User: A glutamate near the start of a target helix meets both chains of this antibody Fv. The target is a winged helix-turn-helix protein from Amycolatopsis.

Target: MQITITPPLAPEDRLFLEDAAEGGALAHRARIVLLAAEGMAVKDIVTTLGVSKPTVILWRKRYAAEGIAGLADRPKPGRPRRVRPVVP

Starting heavy (HC) and light (LC) chains: VH: QVQLQQWGAGLLKPSETLSLTCAVYGVSFSKWIVYWIRQPPGKGLEWIGEIDYKGIINYNPSLKSRVTISVDTSKNQFSLKLSSVTAADTAVYYCARFTVRKDDGSNLYRLIWGQGTMVTVSS VL: DIQMTQSPSSLSASVGDRVTITCRASQSDGYLGNWYQQKPGKAPKLLIYAVIILLSGVPSRFSGSGSGTDFTLTISSLQPEDFATYYCQQYTGNNTTFGQGTKLEIK

Co-folded model of the target and the binder:
Amino acid sequence: MQITITPPLAPEDRLFLEDAAEGGALAHRARIVLLAAEGMAVKDIVTTLGVSKPTVILWRKRYAAEGIAGLADRPKPGRPRRVRPVVP
Amino acid sequence: QVQLQQWGAGLLKPSETLSLTCAVYGVSFSKWIVYWIRQPPGKGLEWIGEIDYKGIINYNPSLKSRVTISVDTSKNQFSLKLSSVTAADTAVYYCARFTVRKDDGSNLYRLIWGQGTMVTVSS
Amino acid sequence: DIQMTQSPSSLSASVGDRVTITCRASQSDGYLGNWYQQKPGKAPKLLIYAVIILLSGVPSRFSGSGSGTDFTLTISSLQPEDFATYYCQQYTGNNTTFGQGTKLEIK
Repeated sequence: MQITITPPLAPEDRLFLEDAAEGGALAHRARIVLLAAEGMAVKDIVTTLGVSKPTVILWRKRYAAEGIAGLADRPKPGRPRRVRPVVP
Repeated sequence: QVQLQQWGAGLLKPSETLSLTCAVYGVSFSKWIVYWIRQPPGKGLEWIGEIDYKGIINYNPSLKSRVTISVDTSKNQFSLKLSSVTAADTAVYYCARFTVRKDDGSNLYRLIWGQGTMVTVSS
Repeated sequence: DIQMTQSPSSLSASVGDRVTITCRASQSDGYLGNWYQQKPGKAPKLLIYAVIILLSGVPSRFSGSGSGTDFTLTISSLQPEDFATYYCQQYTGNNTTFGQGTKLEIK
């Protein structure tokens, strides 16, 4: 039984994600969300994209909580010593 | 510059079929969504439906039984048909085109509107 | 089906005022909304996408916030050109719904 936790994509988000998935900094994040929206299980996304399971879970969670905005770079506290917030 | 031009009959009798066309001119992006939105005089916006570059169509459930949206990709022309019109269908009808560009330094969400077509259904 | 309630339905304010318009969706399982500005006789203009993303060319005095079923549009220092009607929008799966609009009049 396949269980998706990603809500159905808004068409505008799908268009953004499909464009981003063609290449560039957001490509893997976009591909994760697109496959998850099609109902692909985490293990299959890992195998298909060659990314780690924690990475798949992270970006699905970010998108579910924040939509497209959640896929942008946000410096994480506590790991990089000199991380600064990036403001678009 | 991308521009949208609308045309179609603006005066209808009850029970006729509304038929509008929206043509896209200018820069051609391969990834887009085209919306049809209407606004009765003095009232708010109502989404009619949409079609995207992959041919996926969504309709407003309240209109779905009467509405058809289509595209002629060879002409970049988008059609709206609304059957069995009544006075309640009197509105300004808009087409609008949404695109997202990968920037060479900026993200551009763009929504470009047609000029609008006033459609009046006589009593 | 989604229902969107905007408040207030109309308001008058002075240049320089901070104005907040609120939108509430009847369901929490949708994507939070876009904000549109419409001036009389003109097509609407998209200001904010996905609650917080300000479109290119939109003045920085416009901002969005919110989560769940509630989201807001804020104009931090109202300008004369901000006279317009404002609409929110929410999207769920294959359907979208606009709020009824908020008419903003400048004193």

Advisor: That is target E12. Numbering is sequential along each chain, and residues without HC or LC are the target's. These effects are computational: a model, not an assay, supplies every structure and outcome.

User: HC I33 packs against P11, E12 and L15, and LC Y91 against A10. Is HC I33Y with LC Y91F an upgrade for binding?

Advisor: No, it's a large predicted downgrade, with no reliable pose. Tyrosine may crowd the helix, but neither edit is isolated.

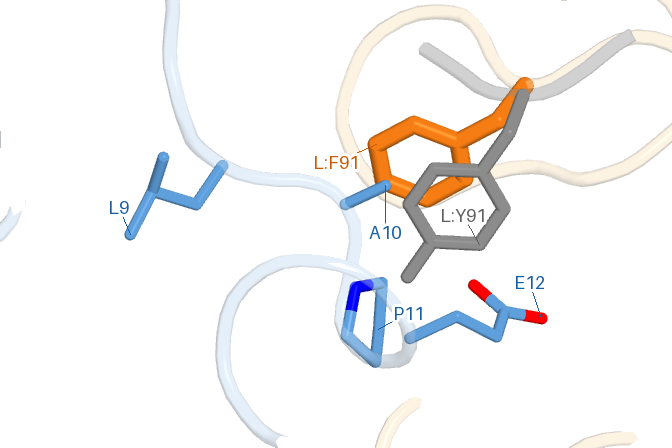
LC Y91F overlaid on the earlier pose near A10 and E12, with the old side chain gray, the new orange and the target blue. Dashes in these pictures mark polar contacts in a single prediction; the description keeps to bonds found in a majority of the models.

User: HC Y53 contacts L15 and hydrogen-bonds to E18. Does HC Y53T with LC Y91D, beside A10, bind less or more avidly?

Advisor: Far less avidly, the model predicts, with no trustworthy pose. Threonine may fall short of the helix, or aspartate may repel the acidic E12 and D13.

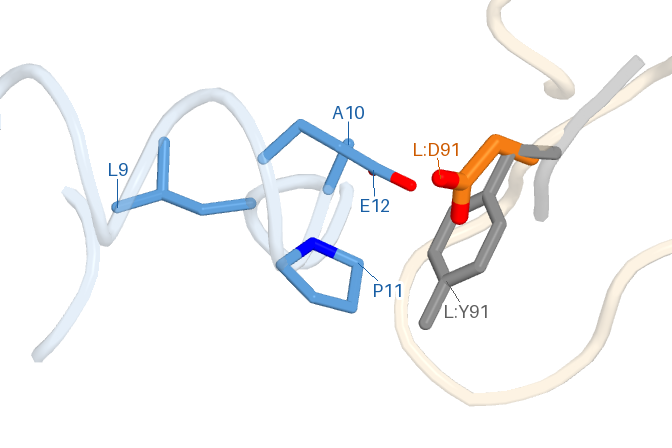
LC Y91D beside A10 and E12.

User: HC R101 grazes D19, while LC Y49 contacts E12 and hydrogen-bonds to D13. What do HC R101G and LC Y49S do to affinity?

Advisor: They leave predicted affinity about the same. Glycine still grazes D19, serine makes no lasting contact, and the pose shifts. Neither old side chain seems essential.

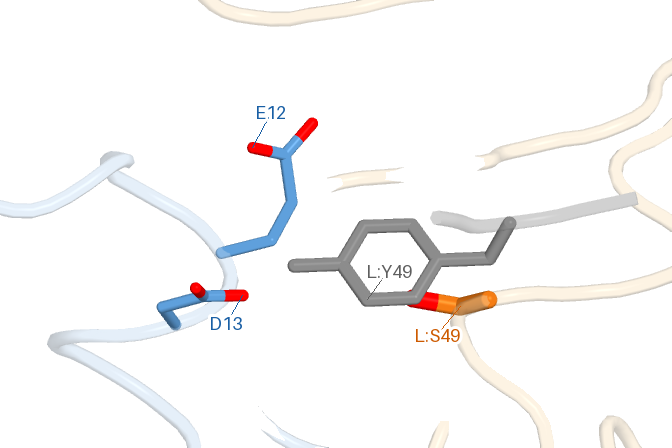
LC Y49S beside E12 and D13.

User: HC Y35 hydrogen-bonds to E12, and HC Y53 to E18. Rate HC Y35N with HC Y53E for binding.

Advisor: Very harmful, by prediction, leaving no dependable pose. Asparagine may not reach E12, and glutamate may repel E18.

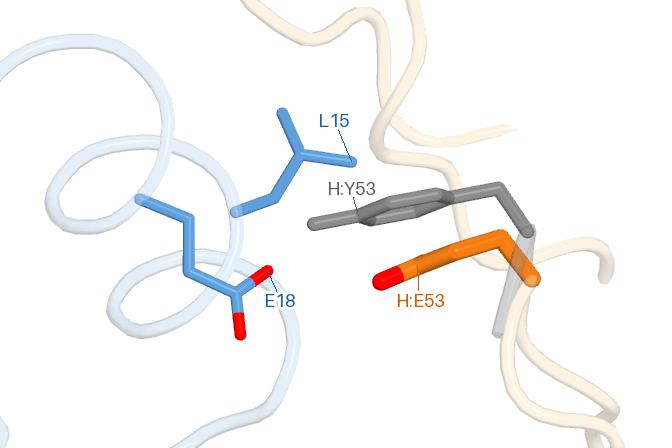
HC Y53E overlaid on the earlier pose near L15 and E18.

User: After HC Y53E with LC Y91L, replacing the tyrosines at E18 and A10, how well does it bind?

Advisor: Probably about as well as the starting design, in the model. HC E53 forms a salt bridge with R14, perhaps offsetting its closeness to E18, and LC L91 rests on E12. That points suspicion for the previous loss toward HC Y35N.

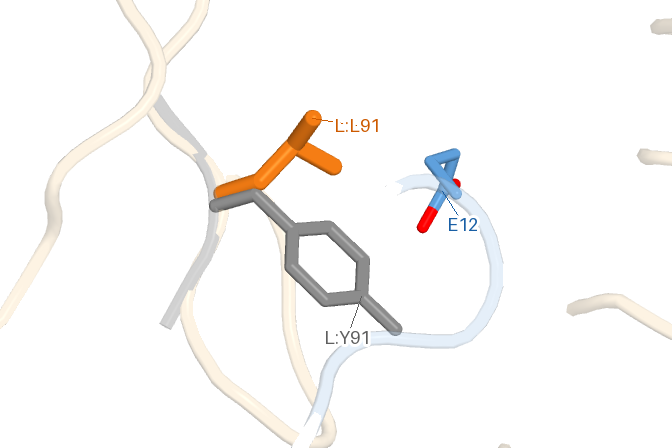
LC Y91L beside E12, with the old binder overlaid on the new pose.

User: HC K31 contacts L15 and pairs with E22, while LC G93 brushes P8, L9 and P11. Is HC K31R with LC G93A an upgrade?

Advisor: Yes, a predicted upgrade, and it becomes the running best. Arginine bridges both E18 and E22, and alanine sits against P8. The broad guanidinium group plausibly suits neighboring acids, though either edit could be responsible.

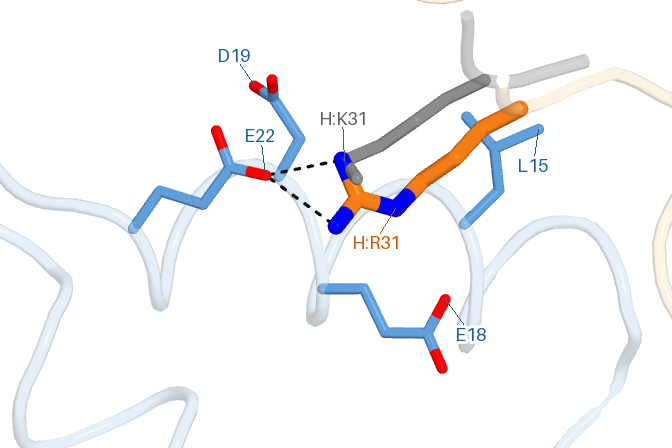
HC K31R with L15, E18, D19 and E22.

User: LC L32 has no stable contact, and LC A93 touches P8. Does LC L32I with LC A93F bind less or more avidly than the running best?

Advisor: About equally avidly, as modelled. Isoleucine stays unengaged and phenylalanine contacts only P8, so extra bulk apparently buys nothing.

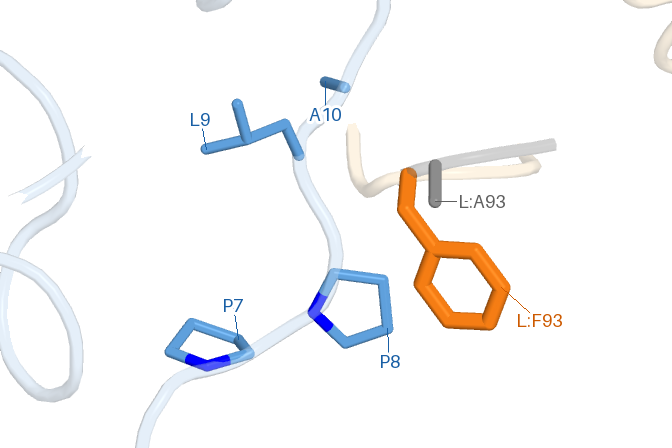
LC A93F beside P7 through A10.

User: HC I33 lies on P11, E12 and L15. LC Y91 now contacts A10, E12 and D13, hydrogen-bonding to D13. What do HC I33Y and LC Y91L do to affinity?

Advisor: They sharply reduce predicted affinity, and no credible pose emerges. Both variants carrying HC I33Y fare this way, whereas LC Y91L is tolerated in another pairing, suggesting that HC 33 lacks room for tyrosine.

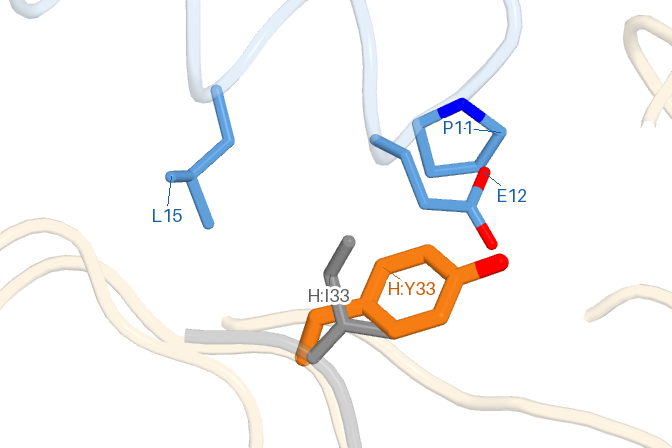
HC I33Y overlaid on the earlier pose near P11, E12 and L15.

User: HC R31 bridges E18 and E22, while LC Y49 contacts F16 and hydrogen-bonds to E12 and D13. Rate HC R31W with LC Y49F.

Advisor: Most likely neutral for predicted binding. Tryptophan covers L15, E18, D19 and E22 and hydrogen-bonds to E18, while phenylalanine meets E12, F16 and I68. Added packing and new salt bridges from HC R101 to D19 and E22 may replace the lost polar contacts.

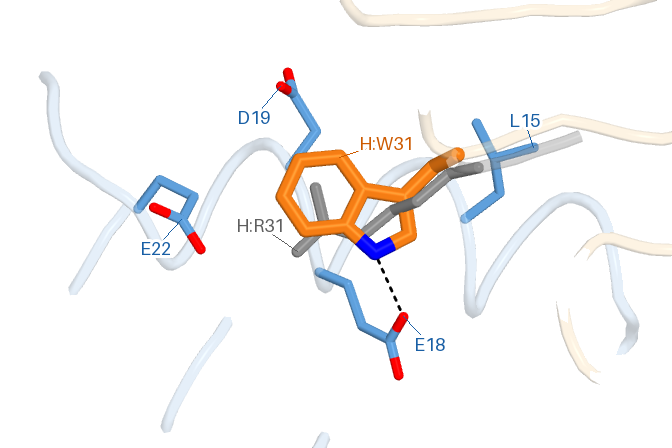
HC R31W with L15, E18, D19 and E22.

User: HC Y109 rests on F16, and LC Y91 spans A10, E12 and D13. After HC Y109D with LC Y91W, how well does it bind?

Advisor: Probably about as well as before, computationally. Aspartate disengages, but tryptophan keeps the D13 hydrogen bond. The pose shifts and HC V100 reaches F16, possibly compensating.

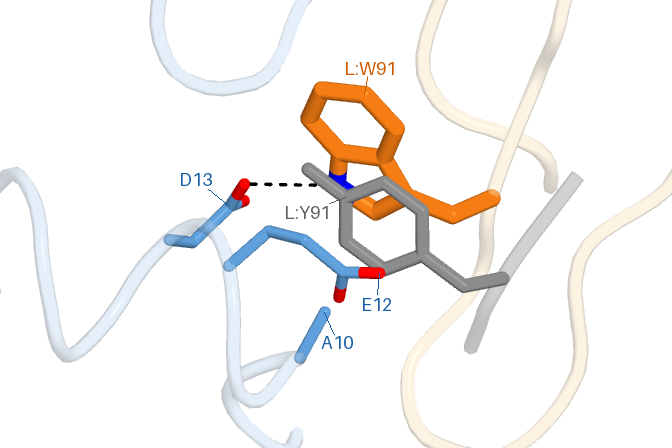
LC Y91W with A10, E12 and D13.

User: HC R31 pairs with E18 and E22, and HC N107 skims D19. Is HC R31S with HC N107L an upgrade?

Advisor: No, it's a predicted downgrade. Serine retains only L15, and leucine merely brushes D19, R84 and P85. The likely cost is losing the salt bridges without tryptophan's compensating surface.

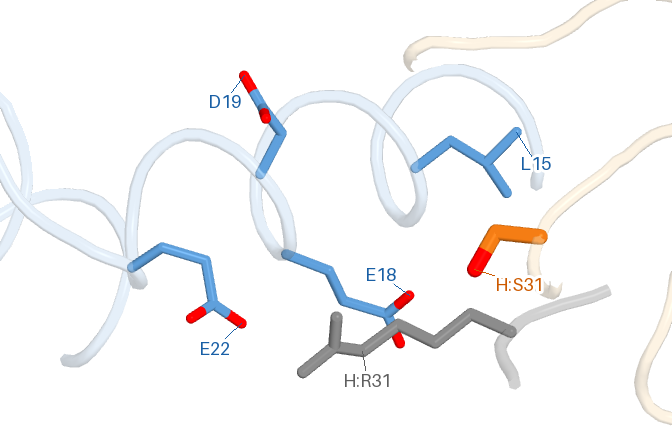
HC R31S with L15, E18, D19 and E22.

User: HC F98 contacts L15, and HC K102 lightly touches D19, E22 and G23. Does HC F98L with HC K102R bind less or more avidly?

Advisor: More avidly, by prediction, so both edits join the running best. Leucine fits against E12 and L15, and arginine hydrogen-bonds to the D19 backbone. A snugger fit or that new anchor could explain the gain.

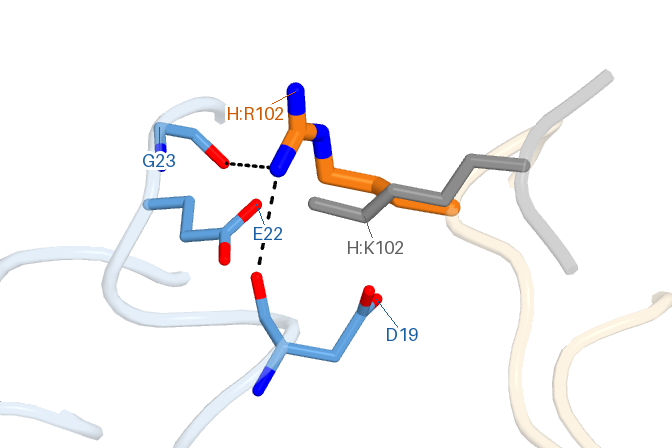
HC K102R near D19, E22 and G23, with the old binder overlaid on the new pose.

User: HC S106 has no persistent contact, and LC L32 lies against E66. What do HC S106I and LC L32N do to affinity?

Advisor: They raise predicted affinity, and both carry forward. Isoleucine packs against R84, while asparagine only grazes A10 and D13. The pose shifts, bringing HC N107 onto A20. Wider contact from that heavy-chain loop may be the reason.

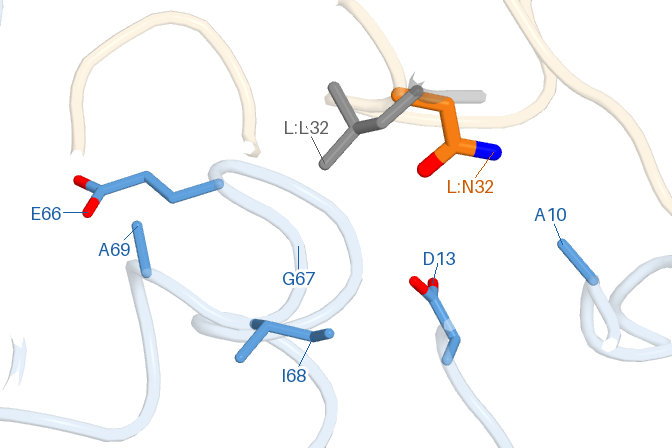
LC L32N with A10, D13 and E66 through A69.

User: HC Y109 now contacts E12, F16 and I68 and hydrogen-bonds to the E12 backbone. LC Y31 lies on A65 and E66. Rate HC Y109L with LC Y31V.

Advisor: Most likely neutral for modelled binding. Leucine keeps F16 and valine keeps E66. In a shifted pose, LC Y49 hydrogen-bonds to E12 and D13 and reaches F16, perhaps filling in.

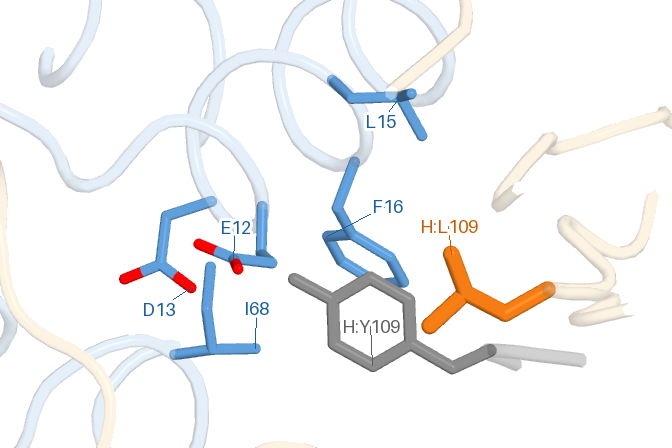
HC Y109L with E12, F16 and I68.

User: Neither HC G105 nor LC N95 holds a target contact. After HC G105D with LC N95T, how well does it bind?

Advisor: Probably about as well as before, the model says. Aspartate touches G24 and hydrogen-bonds to the A25 backbone, while threonine stays unengaged. The contacts don't explain why nothing is gained.

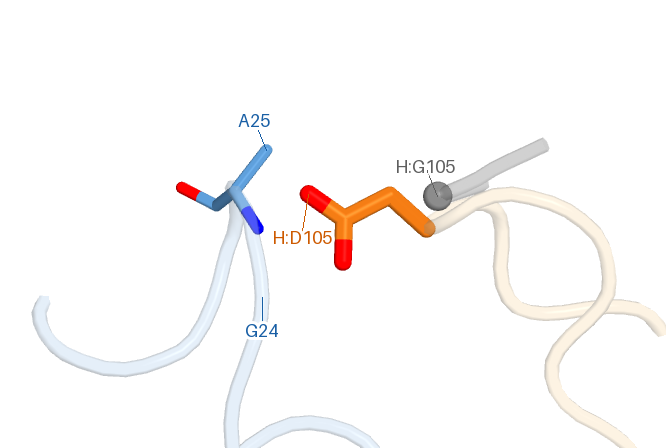
HC G105D beside G24 and A25.

User: HC Y109 spans E12, F16 and I68, and LC Y49 just brushes F16. Is HC Y109R with LC Y49F an upgrade?

Advisor: No, it's a predicted downgrade. Arginine keeps only F16, phenylalanine has no firm contact, and HC R31 stops packing on E22. Each tyrosine is replaceable in other trials, so losing both hydroxyls may remove their backup for each other.

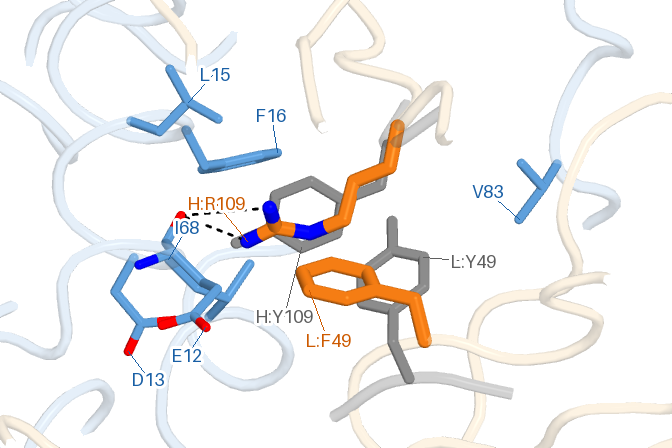
HC Y109R and LC Y49F with E12, D13, F16 and I68.

User: Which design is best overall, and what does this target want?

Advisor: The best carries HC K31R, F98L, K102R and S106I with LC L32N and G93A. It is predicted to bind far better than the start, with a confidently modelled interface.

Final sequences: VH: QVQLQQWGAGLLKPSETLSLTCAVYGVSFSRWIVYWIRQPPGKGLEWIGEIDYKGIINYNPSLKSRVTISVDTSKNQFSLKLSSVTAADTAVYYCARLTVRRDDGINLYRLIWGQGTMVTVSS VL: DIQMTQSPSSLSASVGDRVTITCRASQSDGYNGNWYQQKPGKAPKLLIYAVIILLSGVPSRFSGSGSGTDFTLTISSLQPEDFATYYCQQYTANNTTFGQGTKLEIK

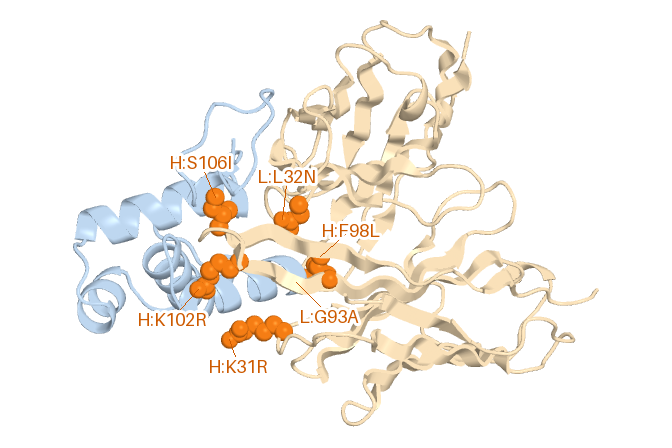
The final complex, with the target pale blue, the binder pale orange and changed side chains as orange spheres.

The predictions favor covering the helix from P11 to E22. Compact hydrophobic residues at HC I33, L98 and V100 surround L15, while HC Y35 and LC Y91 offer hydrogen bonds to E12 and D13. HC 31 suits a long side chain, arginine or tryptophan, across E18, D19 and E22. HC R102 donates hydrogen bonds to the target backbone, HC Y109 covers F16 and I68, and HC I106 and LC A93 add packing at R84 and P8.

They disfavor tyrosine at HC 33, short side chains at HC 31 or 35, HC Y53T with LC Y91D, and replacing HC Y109 and LC Y49 together. Because every trial pairs edits, these single-position preferences remain inferences.